User: The target is the RRM domain of human Polymerase delta-interacting protein 3: TKMTVNNLHPRVTEEDIVELFCVCGALKRARLVHPGVAEVVFVKKDDAITAYKKYNNRCLDGQPMKCNLHMN

The starting design is a 76-residue minibinder: SGNSPEGKLVDELVRKIAKPPDAEQEKNIETYKNEVKKIKMMAPKAYGIQQLRKAMVDGKVSNTVALALIKAIKAQ

This is the structural model for those sequences.
Amino acid sequence: TKMTVNNLHPRVTEEDIVELFCVCGALKRARLVHPGVAEVVFVKKDDAITAYKKYNNRCLDGQPMKCNLHMN
Amino acid sequence: SGNSPEGKLVDELVRKIAKPPDAEQEKNIETYKNEVKKIKMMAPKAYGIQQLRKAMVDGKVSNTVALALIKAIKAQ
Repeated sequence: TKMTVNNLHPRVTEEDIVELFCVCGALKRARLVHPGVAEVVFVKKDDAITAYKKYNNRCLDGQPMKCNLHMN
Repeated sequence: SGNSPEGKLVDELVRKIAKPPDAEQEKNIETYKNEVKKIKMMAPKAYGIQQLRKAMVDGKVSNTVALALIKAIKAQ
């Protein structure tokens, strides 16, 4: 299960994304697609759902994160 | 651990940070960084990071503040 995170402040780094999402479960991948947009892939589908519920619309550096889940 | 004197200082600091709304927490970020440095996190680094992560995901500490403090602990 892949999640995209949009509306990130340009100063948000991949390290920030890893730290933010690793609390919800083991990550297969976390990367910045380009400034302001991250891709996060969890090992377990349930952890991705938990992360979406916890972080969607939550602020980071003054801007609400816009999360979307992409189920295969 | 949370039962150690250092662990209790971490718990108290996290509780203090979480009291005001996110915007107020963010105004005080430099103060919190300095308080984290004073705890001498040699033995409790993992515990401190764990408690900040928990408070962050639970929405009690702002994402911005939690990430900044975790970075400060890792830099010690």

How does it sit on the target?

Model: It uses its third and fourth helices. On helix 3, Met56 lies against target Leu20, Val57 meets target Val23, Lys54 and Tyr55, and Arg53 and Asp58 form salt bridges with target Glu19 and Lys54, respectively. On helix 4, Asn63 and Thr64 supply hydrogen bonds, Leu67 and Ile70 rest on a target helix, and Lys71 and Lys74 pair with that helix's Asp16 and Glu19. Every structure and change in binding described here is a computed prediction, not a measurement.

User: Assess whether changing binder Asn63 to Gln damages binding.

Model: It does; predicted binding suffers badly. Asn63 touches target Leu20 and hydrogen bonds to target Arg58 and the Cys59 backbone. With Gln, no reliable binding arrangement emerges. The amide survives, but an extra methylene may push it out of register with its partners.

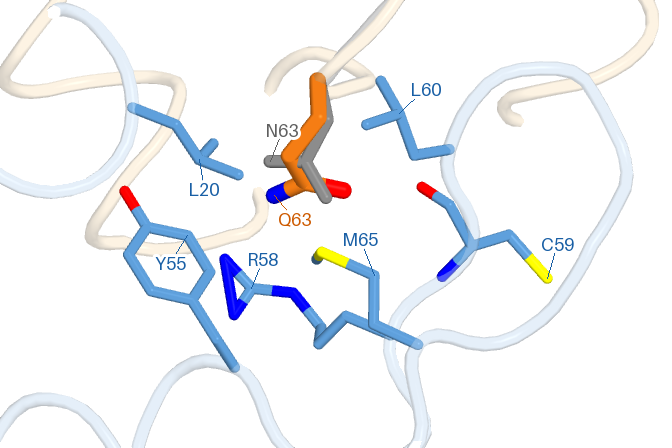
Binder Asn63 to Gln near target Leu20, Arg58 and Cys59, with the old side chain gray, the new one orange and target residues blue. The close-ups each come from a single predicted structure, whose polar contacts are dashed; some don't hold up in repeat predictions, and the text doesn't count them.

User: What is the expected affinity change for binder Val36 to Leu with Lys54 to Ile?

Model: An increase. Position 36, on helix 2, has no lasting target contact either way. Binder Lys54 has none either, whereas Ile54 grazes target Val23. Binder Arg53 gains contact with target Cys22, and binder Leu67 loses target Glu19. A nonpolar neighbor may suit Val23, but neither replacement is tested alone. Both carry forward into the reference, the best design so far, on which each new trial builds.

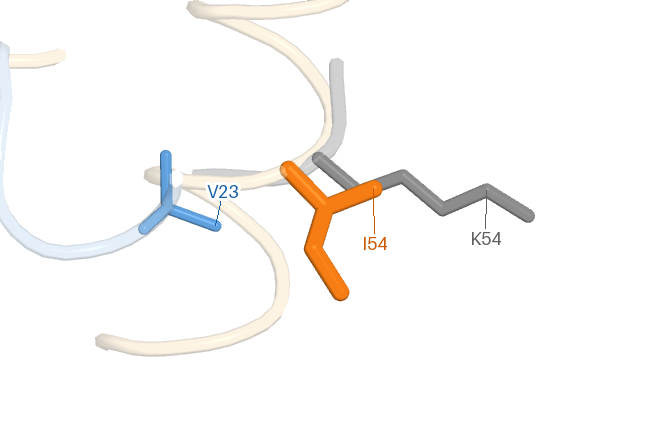
Binder Lys54 to Ile beside target Val23.

User: Is binder Gly59 to Trp likely to harm binding?

Model: Yes, it is likely very harmful. Gly59 sits in the loop between the two contacting helices, just brushing target Arg58, and the Trp variant cannot be placed with confidence. The turn may need glycine's backbone freedom, or may lack room for an indole ring.

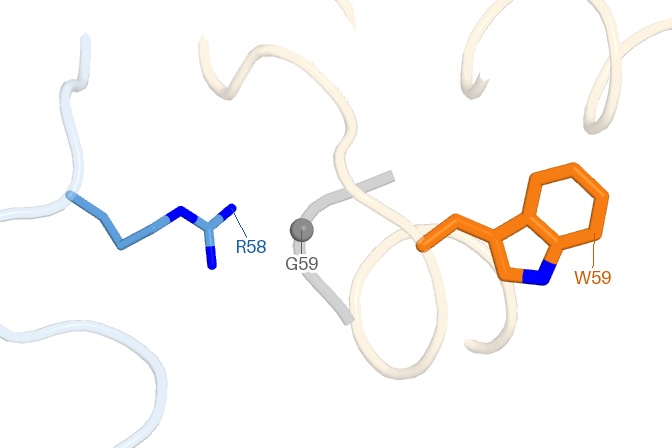
Binder Gly59 to Trp near target Arg58, overlaid on the earlier design's pose.

User: Is binding better after binder Ile49 to His and Gln50 to Ser, or not?

Model: It is predicted to be worse. On helix 3, His49 skims target Glu19 as Ile did, while the shorter Ser50 gives up a faint touch on target Val23. Further along, binder Met56 loses its backbone hydrogen bond to target Arg58, Val57 its contact with target Tyr55, and Asp58 its salt bridge. The helix may sit differently, through either replacement or both.

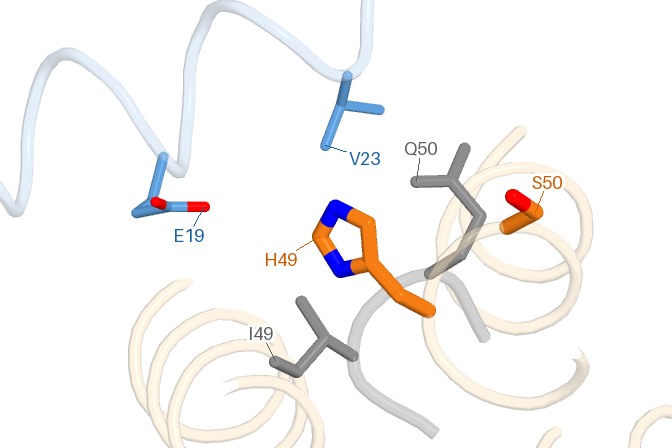
Binder Ile49 to His and Gln50 to Ser, with target Glu19 and Val23.

User: If the binder Met42 to Pro variant were built, would it beat the reference at binding?

Model: Most likely, yes, and Pro42 joins the reference. Neither residue has a steady target contact, so the contacts don't explain the gain. The position lies early in helix 3, where proline's rigid backbone might help define the start of the helix.

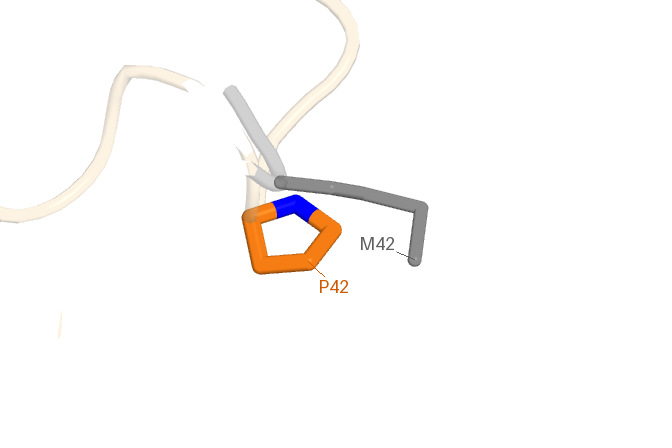
Binder Met42 to Pro, with no target residue near enough to draw.

User: Will changing its Lys71 to Asn let the binder engage the target more strongly?

Model: No, far less strongly, by prediction. Lys71 forms a salt bridge from helix 4 to target Asp16, and the Asn variant finds no convincing fit. Asn is shorter and neutral, which suggests that this acidic spot calls for a positive charge with some reach.

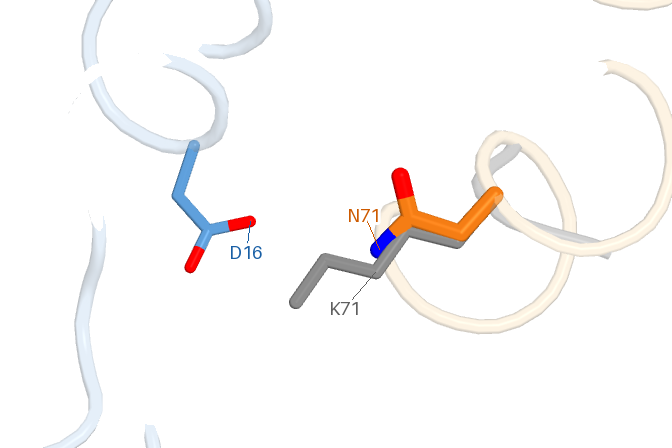
Binder Lys71 to Asn near target Asp16, overlaid on the earlier design's pose.

User: Assess whether binder Asn63 to Ser with Lys71 to Glu damages binding.

Model: It does; modelled binding suffers severely. In the reference, Asn63 makes its hydrogen bonds while nestling against target Leu20 and Leu60, and Lys71 pairs with target Asp16. The variant has no dependable placement. Ser may be too short for those bonds, and Glu probably repels Asp16, but their effects cannot be separated.

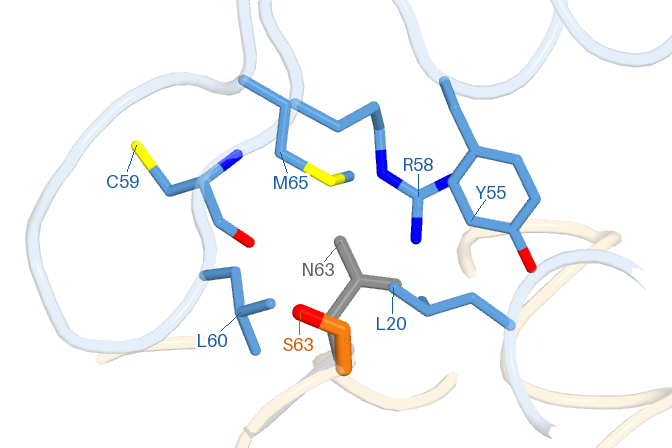
Binder Asn63 to Ser near target Leu20, Arg58 and Cys59, overlaid on the earlier design's pose.

User: What affinity change is expected for binder Asn63 to Met?

Model: A decrease. Met lies against target Leu20, Tyr55, Arg58 and Met65, but lacks the hydrogen bonds of Asn. Binder Arg53 also loses target Cys22, and binder Leu67 loses target Leu60. The site apparently accepts a nonpolar chain, though here the new packing seems not to repay what is lost.

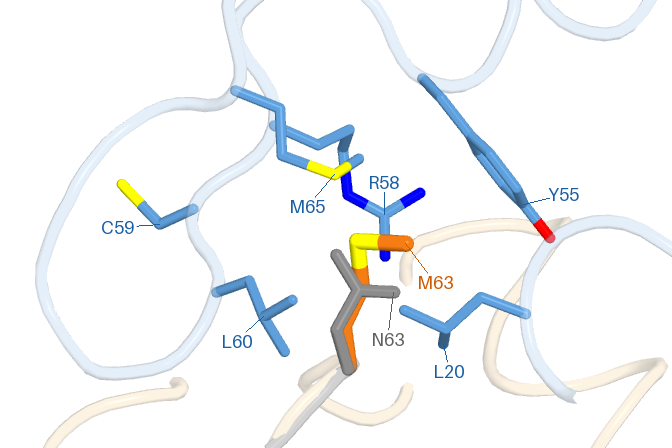
Binder Asn63 to Met among target Leu20, Tyr55, Arg58 and Met65.

User: Are binder Gln50 to Asn and Met56 to Leu together likely to be harmful?

Model: Yes, a large loss of binding is predicted. Gln50 only brushes target Val23, whereas Met56 covers target Leu20 and makes a backbone hydrogen bond to target Arg58. How the variant sits is uncertain. Branched Leu may fit poorly where flexible Met lies, although Asn50 could contribute.

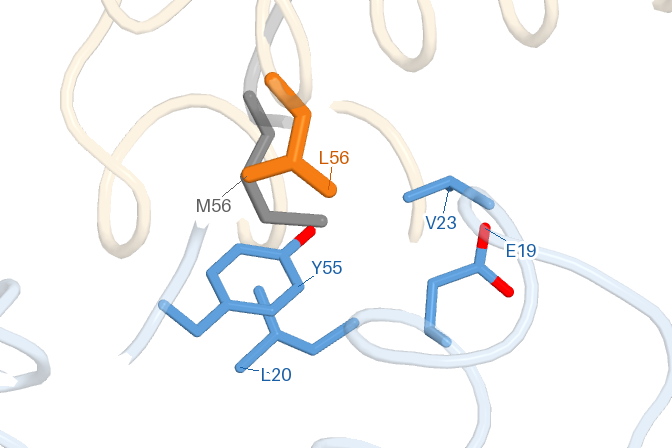
Binder Met56 to Leu, with target Glu19, Leu20, Val23 and Tyr55.

User: Is binding better after binder Val57 to Arg and Asn63 to Leu, or not?

Model: Not better; it is predicted to be about unchanged, and the reference stays. Arg57 keeps target Val23 and Lys54, trades Tyr55 for Cys24, and hydrogen bonds to the Val23 backbone. Leu63 gives up the hydrogen bonds of Asn and rests against target Leu20, Tyr55, Arg58 and Leu60. Both replacements may be neutral, or one may offset the other.

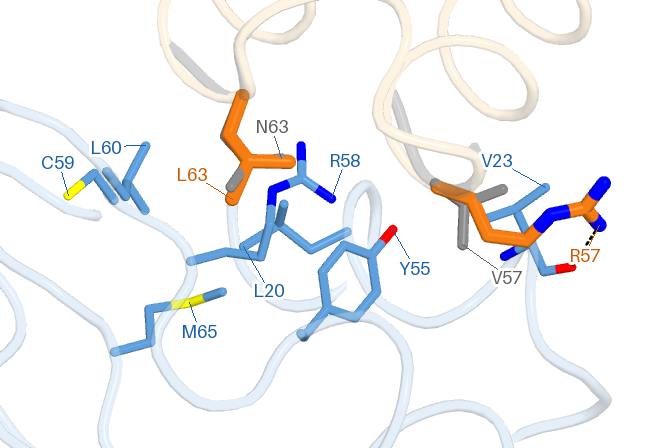
Binder Val57 to Arg and Asn63 to Leu, with target Leu20, Val23, Tyr55 and Arg58.

User: Assuming the binder Val57 to Leu variant were built, would it bind better than the reference?

Model: Probably not; it is expected to fall short. Leu retains the contacts of Val with target Val23, Lys54 and Tyr55 and adds Cys24, so the contacts offer no clear reason. Touching more residues need not mean fitting them better.

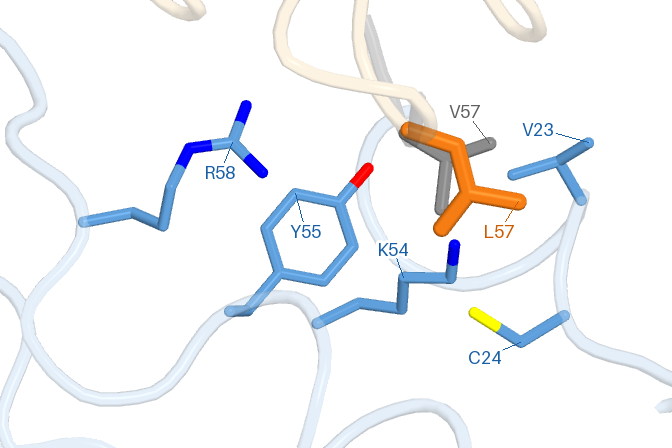
Binder Val57 to Leu among target Val23, Cys24, Lys54 and Tyr55.

User: Will binder Gln50 to Ser with Val61 to Trp give stronger engagement of the target?

Model: No, the predicted engagement is much weaker. Gln50 lightly touches target Val23, loop residue Val61 lightly touches target Arg58, and the variant has no trustworthy bound position. Trp may crowd the loop, but Ser50 also appears in an earlier losing pair, so the blame remains open.

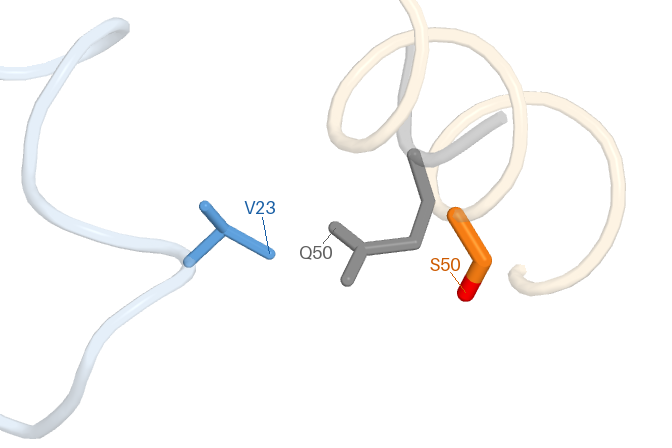
Binder Gln50 to Ser near target Val23, overlaid on the earlier design's pose.

User: Assess whether binder Ile54 to Trp with Val57 to Asp damages binding.

Model: It does; computed binding falls sharply. Ile54 sits at the edge of target Val23, while Val57 covers the patch formed by target Val23, Lys54 and Tyr55. The variant yields no reliable complex. Burying a carboxylate on that largely nonpolar surface is plausibly costly, and the bulk of Trp may add to the cost.

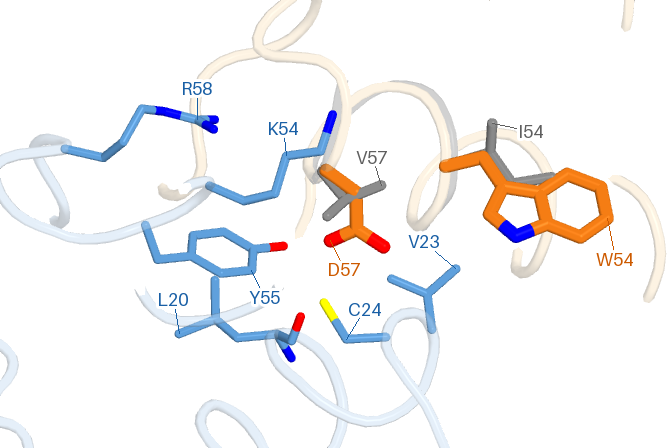
Binder Ile54 to Trp and Val57 to Asp near target Val23, Lys54 and Tyr55, overlaid on the earlier design's pose.

User: What is the expected affinity change for binder Thr64 to Tyr?

Model: A decrease. Thr64, on helix 4, hydrogen bonds to both the side chain and the backbone of target Asp61, while Tyr merely leans on that residue. Both carry a hydroxyl, but the ring probably holds it too far out to make the same bonds.

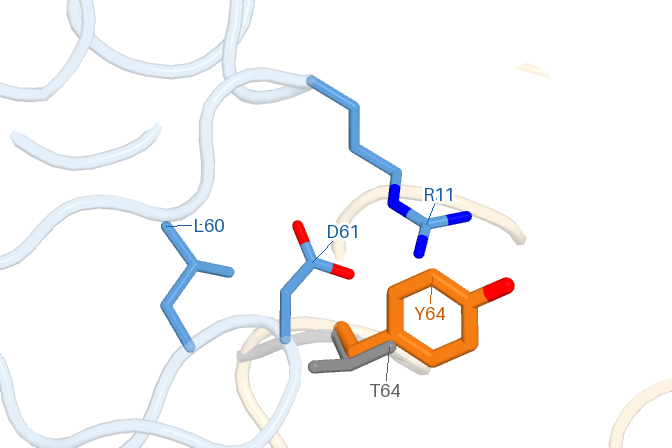
Binder Thr64 to Tyr, with target Arg11, Leu60 and Asp61.

User: Is binder Ile70 to Arg likely to hurt binding?

Model: Yes, a steep drop is predicted. Ile70 rests against target Glu19, and with Arg the binder's placement becomes uncertain. Although Glu19 is acidic, binder Arg53 and Lys74 already pair with it. Another positive charge may crowd them while sacrificing the compact packing of Ile.

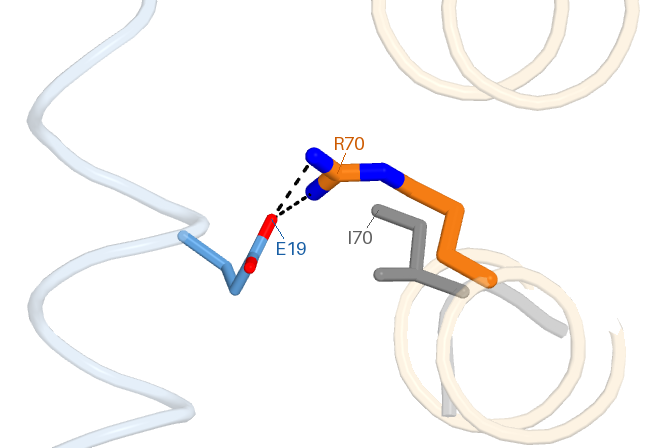
Binder Ile70 to Arg beside target Glu19.

User: Is binding better after binder Lys8 to Arg and Met56 to Arg, or not?

Model: It is modelled as far worse. Position 8, on helix 1, makes no stable target contact with either residue. Arg56 still meets target Leu20 and hydrogen bonds to target Tyr55, but the backbone bond to target Arg58 disappears. Binder Arg53 shifts its packing from target Cys22 and Val23 to Glu19, and binder Val57 loses target Lys54. A charge beside nonpolar Leu20 is the likelier cause, though it is not tested alone.

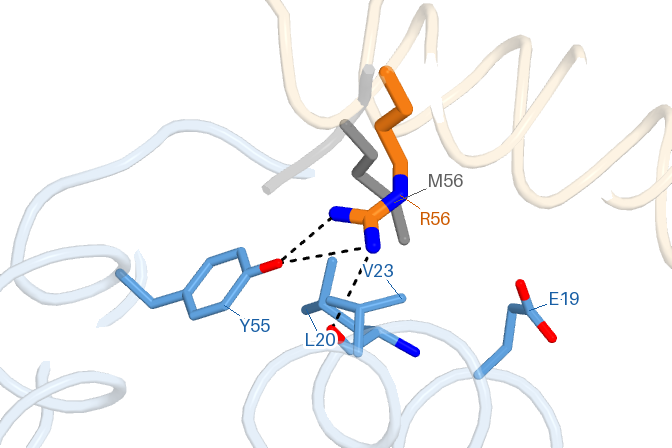
Binder Met56 to Arg, with target Glu19, Leu20, Val23 and Tyr55.

User: If built, would the binder Arg53 to Lys variant beat the reference at binding?

Model: Probably not; they are predicted to be about even, so Arg53 stays. Lys preserves the salt bridge to target Glu19 and the contact with target Val23. It lets go of target Cys22, and binder Leu67 loses target Leu60, at little apparent cost. The charge seems to matter more than the group carrying it.

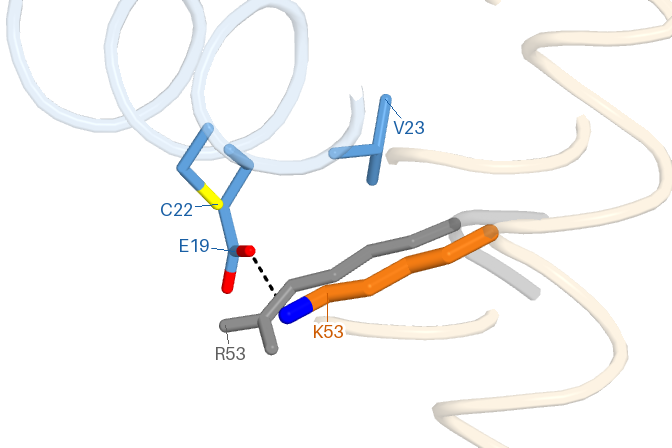
Binder Arg53 to Lys, with target Glu19, Cys22 and Val23.

User: Will changing its Ala23 to Glu let the binder engage the target more strongly?

Model: Yes, more strongly, according to the prediction, and Glu23 enters the reference. Neither residue at this helix 2 position holds a target contact, so the interface gives no explanation. An effect on the binder's own fold or surface charge is possible.

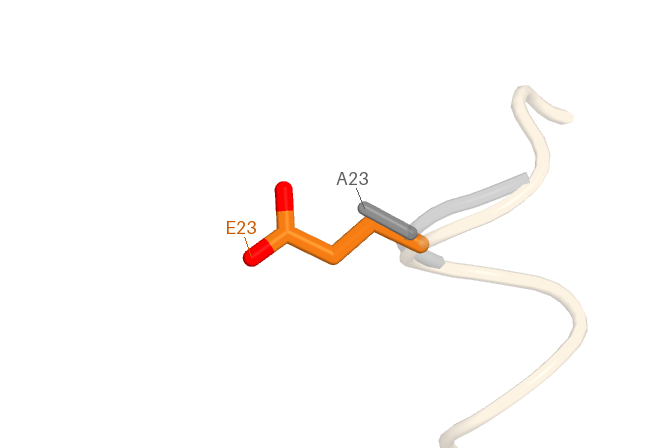
Binder Ala23 to Glu, with no target residue close enough to show.

User: Which design is best overall?

Model: The one combining binder Ala23 to Glu, Val36 to Leu, Met42 to Pro and Lys54 to Ile: SGNSPEGKLVDELVRKIAKPPDEEQEKNIETYKNELKKIKMPAPKAYGIQQLRIAMVDGKVSNTVALALIKAIKAQ

It is predicted to bind far better than the starting design, with a confidently modelled interface.

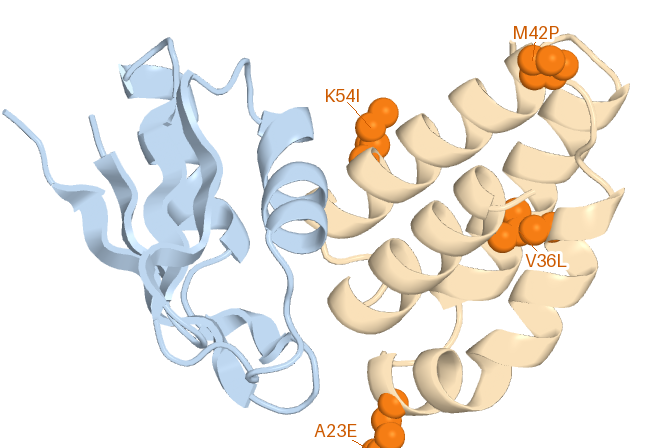
The final complex, with the target pale blue, the binder pale orange and side chains that differ from the start as orange spheres.

User: What does this target want from a binder?

Model: The predictions favor a nonpolar center bordered by matched charges. Binder Met56, Val57 and Leu67 cover target Leu20, Val23, Tyr55 and Leu60, with binder Ile70 packed alongside. Positive residues at binder positions 53, 71 and 74 meet target Glu15, Asp16 and Glu19, with Arg or Lys serving at 53, while binder Asp58 pairs with target Lys54. Short polar side chains, binder Asn63 and Thr64, bond to the target stretch from Arg58 to Asp61, although Leu63 holds even when accompanied by Arg57.

On the binder, the predictions argue against removing the positive charge at 71, or placing Arg at 70, Trp at 59, Leu at 57, Gln or Met at 63, or Tyr at 64. Paired trials also cast doubt on Leu or Arg at 56, Asp at 57 and Trp at 61. What they favor is keeping the main contact residues and seeking gains at the rim of the interface or away from it.